The target is the nitrogen-specific signal transduction histidine kinase from Pyrinomonas, possibly a single domain of it.

Target sequence: MISDQNGGGRVDWGSEREIGELRALIKQQGERMEEIVAIVARVRHEVNNPLAGVIGQAQLLLRDELSPKQRQRVETIERLAKRIKEILGELNMVRLD

Starting minibinder sequence: EELSKEVVEALLEEFDEELEDLIKAGFDLIAEIENSDDDDDDDESEKVAELARAVRRLYTAFAEAVLEEFEEAN

The two are predicted to dock like this:
Amino acid sequence: MISDQNGGGRVDWGSEREIGELRALIKQQGERMEEIVAIVARVRHEVNNPLAGVIGQAQLLLRDELSPKQRQRVETIERLAKRIKEILGELNMVRLD
Amino acid sequence: EELSKEVVEALLEEFDEELEDLIKAGFDLIAEIENSDDDDDDDESEKVAELARAVRRLYTAFAEAVLEEFEEAN
């Protein structure tokens, strides 16, 4: 219910309610951004080392003889892992005001 | 502010998509190794298996990080 359906209420009362609802929406948006920042920070903290391991193993494998199918799969894994590392680096720049 | 909320959400969506593709590639690699009759005990096969296990460890670390944040928020 987003308005006074009853009518007859004070206009000043309605304005204060609308300001309160707007303030609540702004606060909710800020809390969601804080959750996003926390998830990003935890993922970076836990994922960076395993991610470097994937990249390193893929690079070592590419120095060996691989079947054409295996080589394509390993190259795909390396490319995707490097892109993920780039994304995590870009996300590291997230700040709350 | 360096990144807008819209940019952050787009980066997270791309991250999730790329990670899913990476995990699938790792599992496909494991399945190929397990279905091969001729490629036992090769150094290359073991190194490929090590890569697949590294991808699994990455997935596990990601999943646990997300679950820990979800439990902490609740």

All structures and outcomes described here are computed predictions, and none has been tested experimentally.

The first candidate carries the binder mutation Glu14Val, and its predicted binding is much weaker than that of the starting design. Glu14, on binder helix 1, forms a salt bridge with target Arg83 and rests against target Ile87. Valine cannot pair with arginine and is less suited to a helix. Either may contribute, but the candidate yields no reliable bound structure to examine.

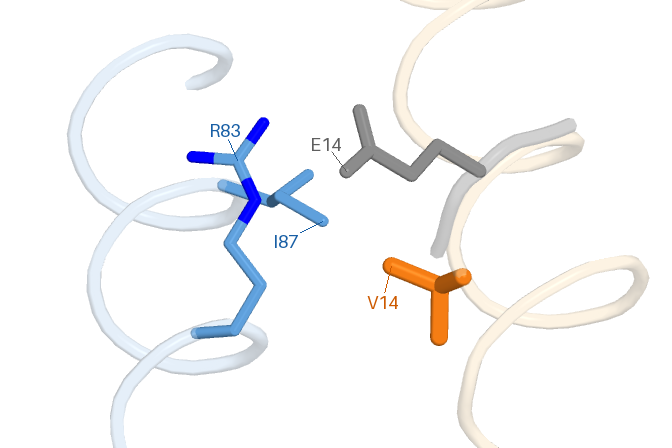
Glu14Val is overlaid on the earlier pose beside target Arg83 and Ile87, with the old side chain gray, the new one orange and target residues blue. These views use one predicted model apiece and draw its polar contacts as dashes; the text goes by what most predictions agree on, which may be fewer bonds.

Glu69Leu, on binder helix 2, is predicted to destabilize the complex. The glutamate touches target Ala38, Ile39 and Arg42 and forms a salt bridge with the arginine, whereas leucine retains only Ile39. Contacts gained elsewhere apparently do not make up for the lost charge pair and packing.

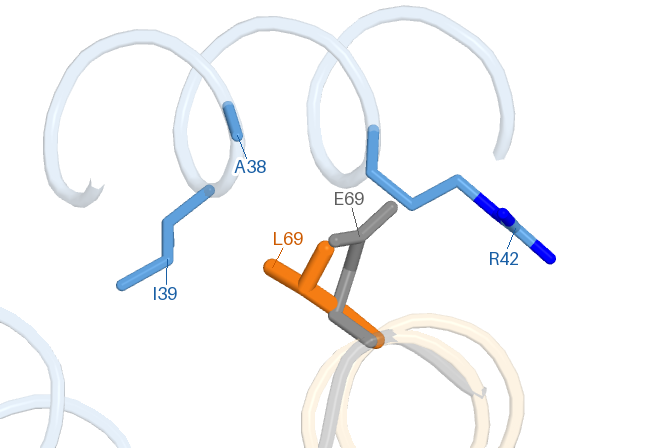
Glu69Leu is shown with target Ala38, Ile39 and Arg42.

With Glu1Asp+Leu19Val+Glu50Gln, predicted binding is weaker. Binder residue 1 no longer lies near the like-charged target Asp97, residue 19 still meets target Ile84, and residue 50 still grazes target Gln57. These contacts do not explain the loss, and no single mutation can be blamed.

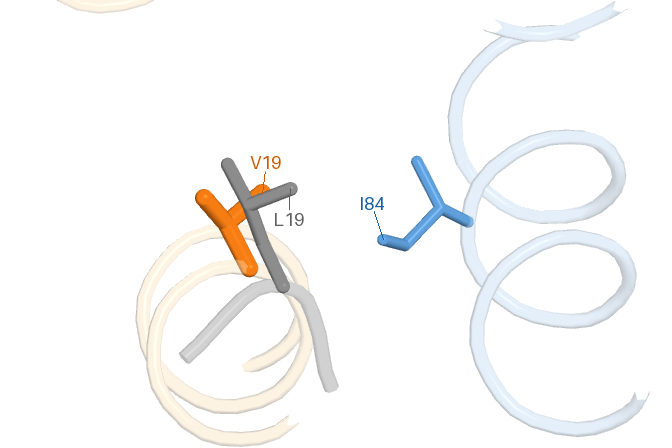
Leu19Val is shown beside target Ile84.

Glu1Gln leaves predicted binding about the same. It removes a negative charge near target Asp97, and binder Glu20 gains a salt bridge with target Arg23. The glutamine makes no lasting contact, suggesting that repulsion at this terminal loop costs little.

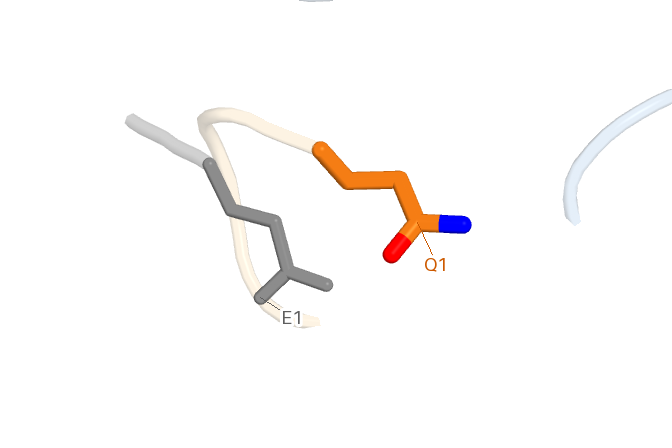
Glu1Gln is shown with no target residue near enough to draw.

The candidate Leu11Arg+Glu18Gln+Glu68Ser is predicted to bind about as well as the incumbent, which is still the starting design. Binder Arg11 gives up target Ile87, keeps target Glu90 and Leu91, and adds a salt bridge with that glutamate. Binder Gln18 preserves the contacts with target Arg83 and Ile84. Binder Ser68 loses both a salt bridge with target Arg42 and a likely repulsion from target Glu46. Gains and losses may cancel.

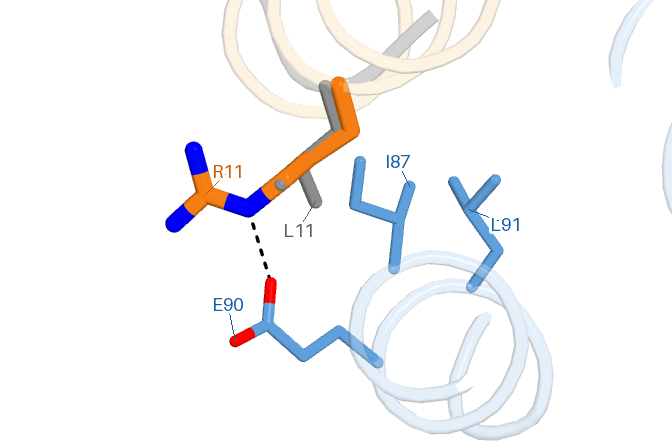
Leu11Arg is shown with target Ile87, Glu90 and Leu91.

Leu11Phe weakens predicted binding. Leucine lies against target Ile87, Glu90 and Leu91, while phenylalanine misses Ile87. Arginine at this position also missed it, but had a new salt bridge and accompanying mutations that may have compensated. The rigid ring offers no such charge pair.

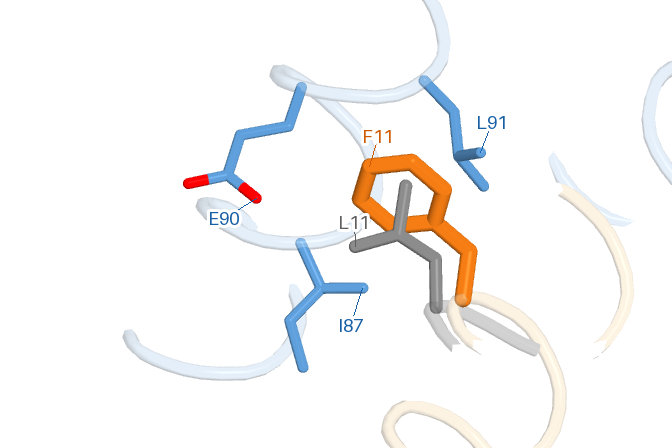
Leu11Phe is shown with target Ile87, Glu90 and Leu91.

Leu51Val+Phe62Arg+Glu69Arg, all on binder helix 2, is predicted to destabilize the complex. Binder Leu51 fills a largely nonpolar pocket lined by target Val54, Gln57, Ala58, Leu61, Val74 and Ile77, of which the shorter valine reaches only Gln57 and Ile77. Binder Arg62 loses the contact with target Val43, and binder Arg69 cannot pair with target Arg42. Each loss is a plausible cause, but their effects cannot be separated.

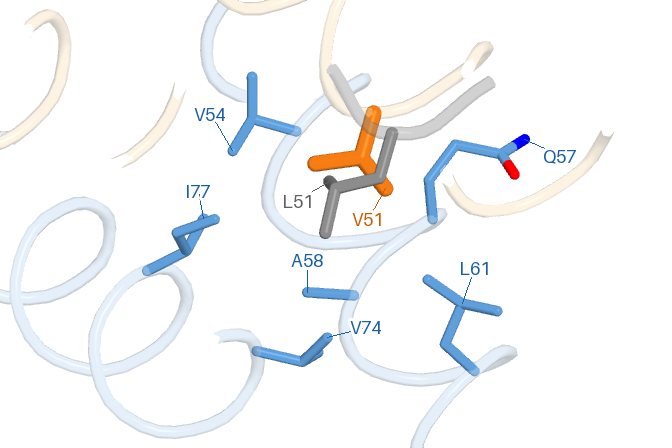
Leu51Val is shown among target Val54, Gln57, Ala58, Leu61, Val74 and Ile77.

Predicted binding is essentially unchanged by Arg57Trp. The arginine, on binder helix 2, only brushes target Pro50, whereas tryptophan lies against target Asn49 and Pro50. The extra contact brings no evident benefit, perhaps because it is peripheral.

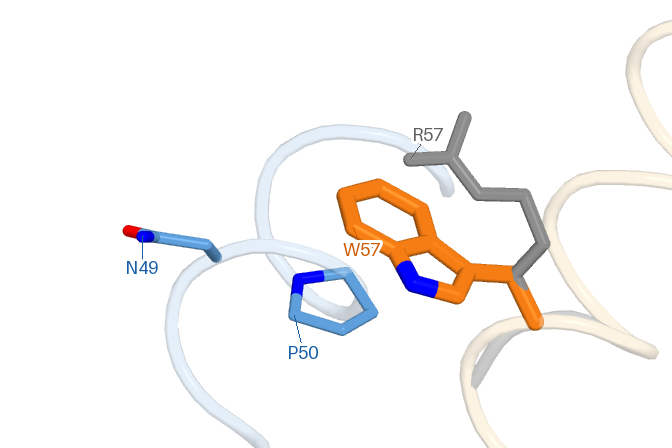
Arg57Trp is shown beside target Asn49 and Pro50.

For Val8His+Leu51Met+Leu58Ile, predicted binding is far weaker. In the incumbent, binder Val8 touches target Val94, binder Leu51 occupies its pocket, and binder Leu58 sits against target Val47, Pro50, Leu51 and Val54. The candidate cannot be placed on the target with confidence. Changing polarity or shape at these nonpolar sites together may spoil the fit.

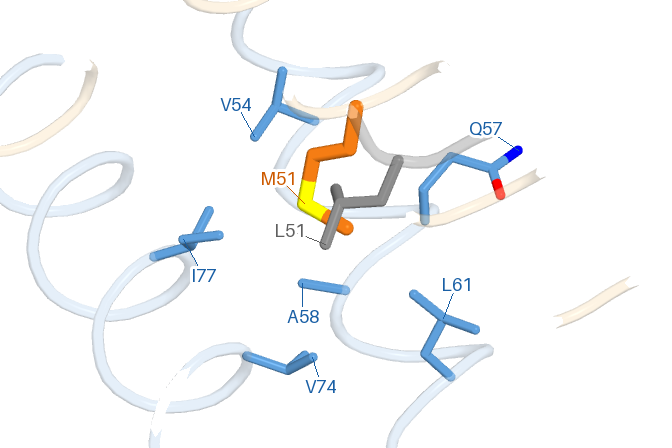
Leu51Met is shown among target Val54, Gln57, Ala58, Leu61, Val74 and Ile77.

Lys5Pro+Leu12Trp+Ile33Val is predicted to stabilize the complex, and this candidate becomes the incumbent. Binder Leu12 reached only target Leu91, but tryptophan also spans target Ile39, Val40 and Val43, a nonpolar surface suited to its broad ring. Binder Pro5 keeps target Met33, loses target Gln29 and removes a positive charge near target Arg32. Binder residue 33 makes no consistent contact in either form. Added burial and reduced repulsion are both plausible explanations, but no mutation is tested alone, and all three are carried forward.

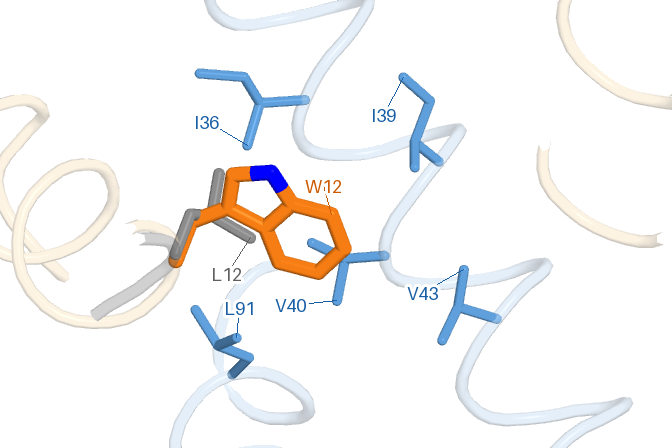
Leu12Trp is shown with target Ile36, Ile39, Val40, Val43 and Leu91.

Glu72Val makes little difference to predicted binding relative to the new incumbent. Near the end of binder helix 2, the glutamate forms a salt bridge with target Arg42, while valine has no regular partner. The bridge may be dispensable because binder Glu68 and Glu69 can pair with the same arginine.

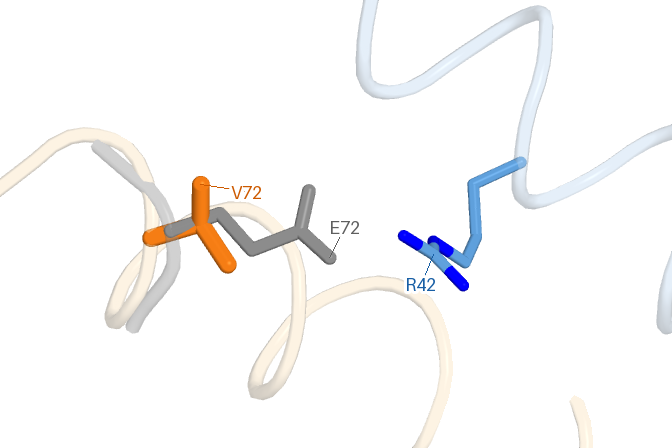
Glu72Val is shown beside target Arg42.

Val8Ala+Phe15Lys+Leu51Ile is predicted to destabilize the complex severely. In the incumbent, binder Val8 meets target Met33 and Val94, binder Phe15 meets target Ile84, Ile87 and Leu88, and binder Leu51 fills its pocket. No dependable arrangement emerges for the candidate. Burying lysine among nonpolar residues is probably costly, although the smaller alanine and differently branched isoleucine may also contribute.

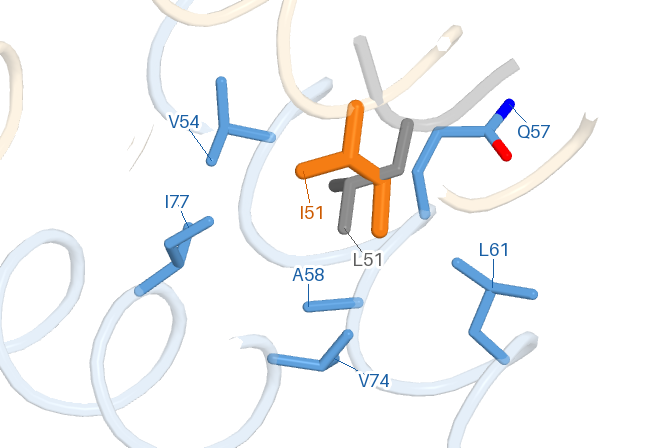
Leu51Ile is shown among target Val54, Gln57, Ala58, Leu61, Val74 and Ile77.

With Phe15Met, predicted binding holds about level, and the incumbent is retained. Methionine keeps the ring's contacts with target Ile84, Ile87 and Leu88, though some packing changes elsewhere. This patch appears to accept a sizeable nonpolar side chain whether or not it is aromatic.

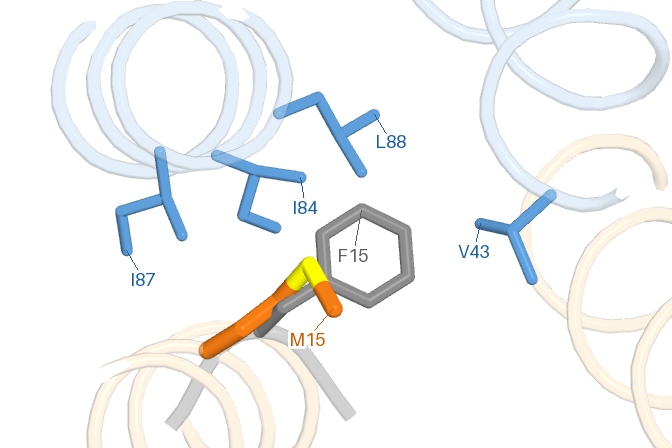
Phe15Met is shown with target Val43, Ile84, Ile87 and Leu88.

Gly26Ile makes predicted binding much stronger and is carried forward in the new incumbent. The glycine, on binder helix 1, scarcely reaches target Ile77, whereas isoleucine packs against it. Nearby, binder Ile23, Asp28 and Leu29 gain packing with target Gly14, Arg73 and Gln70, respectively, although binder Val8 and Leu22 lose contacts. Isoleucine probably fills a nonpolar gap, and replacing the flexible glycine may also steady the helix.

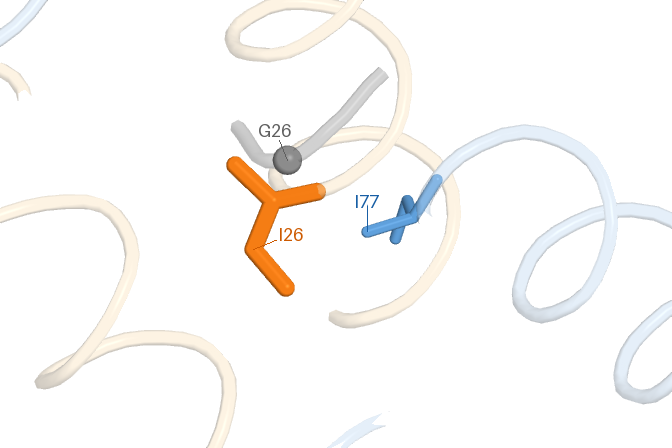
Gly26Ile is shown beside target Ile77.

Against this incumbent, Leu19Ile gives weaker predicted binding. Both side chains touch target Ile84. Elsewhere, binder Trp12 gains target Ile39, but binder Asp16, Ile23 and Tyr59 lose packing with target Arg23, Gly14 and Trp13, respectively. Branching next to the backbone may fit poorly here, which would also be consistent with the earlier candidate containing Leu19Val.

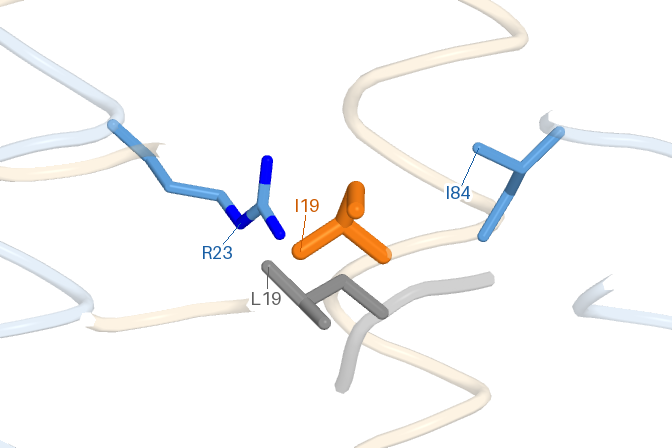
Leu19Ile is shown with target Arg23 and Ile84.

Leu11Phe, now made on the current incumbent, is predicted to destabilize the complex greatly. The ring again keeps target Glu90 and Leu91 and loses target Ile87. This time, neighboring binder Trp12 also trades target Ile26 and Leu91 for Ile39, and binder Ile23 loses target Gly14. Adjacent bulky rings may be hard to accommodate, which could explain the larger penalty.

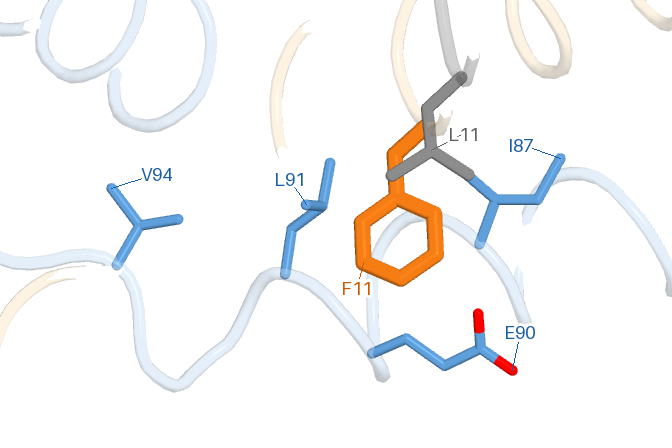
Leu11Phe is shown with target Ile87, Glu90, Leu91 and Val94.

Predicted binding is weaker with Ile23His. The isoleucine, on binder helix 1, rests on target Gly14, while histidine touches target Glu16 and Ile19 and hydrogen bonds to target Arg23. The binder shifts, and despite some new contacts, its Val55 and Tyr59 lose target Trp13 and its Asp16 loses packing with target Arg23. The hydrogen bond seems insufficient to repay the displaced packing.

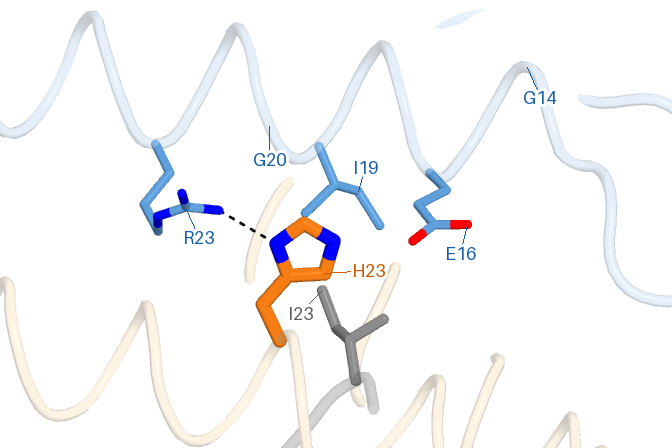
Ile23His is shown with target Gly14, Glu16, Ile19, Gly20 and Arg23.

The best design overall carries Lys5Pro+Leu12Trp+Gly26Ile+Ile33Val. Its predicted binding is much stronger than that of the starting design, and its interface is modelled with confidence.

Final sequence: EELSPEVVEALWEEFDEELEDLIKAIFDLIAEVENSDDDDDDDESEKVAELARAVRRLYTAFAEAVLEEFEEAN

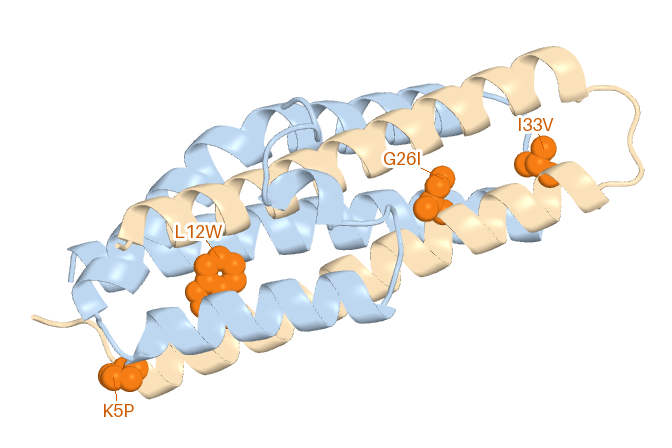
The final complex is shown with the target pale blue, the binder pale orange and the side chains that differ from the start as orange spheres.

The predictions favor a binder whose two helices present a closely fitted nonpolar face. On helix 1, this means leucine at 11, phenylalanine or methionine at 15 and leucine at 19, set against the target surface from Ile84 to Leu91. Isoleucine at binder position 26, against target Ile77, gives the clearest individual gain. Binder Trp12, which touches target Ile26 and Leu91 in the final model, is favored as part of a combination. On helix 2, binder Leu51, Leu58 and Phe62 cover nonpolar surface around target Val54 and Val43, although the evidence for keeping them comes only from combined mutations. Acidic side chains are favored at binder positions 14 and 69, opposite target Arg83 and Arg42, while binder positions 1, 57 and 72 tolerate the single mutations tried.

The predictions disfavor replacing binder Glu14 or Glu69 with a nonpolar residue, and placing phenylalanine at 11, a β-branched residue at 19 or histidine at 23. Combinations that reshape binder Leu51 while adding polar or charged groups to the nonpolar face also fare poorly. Added bulk appears most useful where it fills a gap against nonpolar target surface.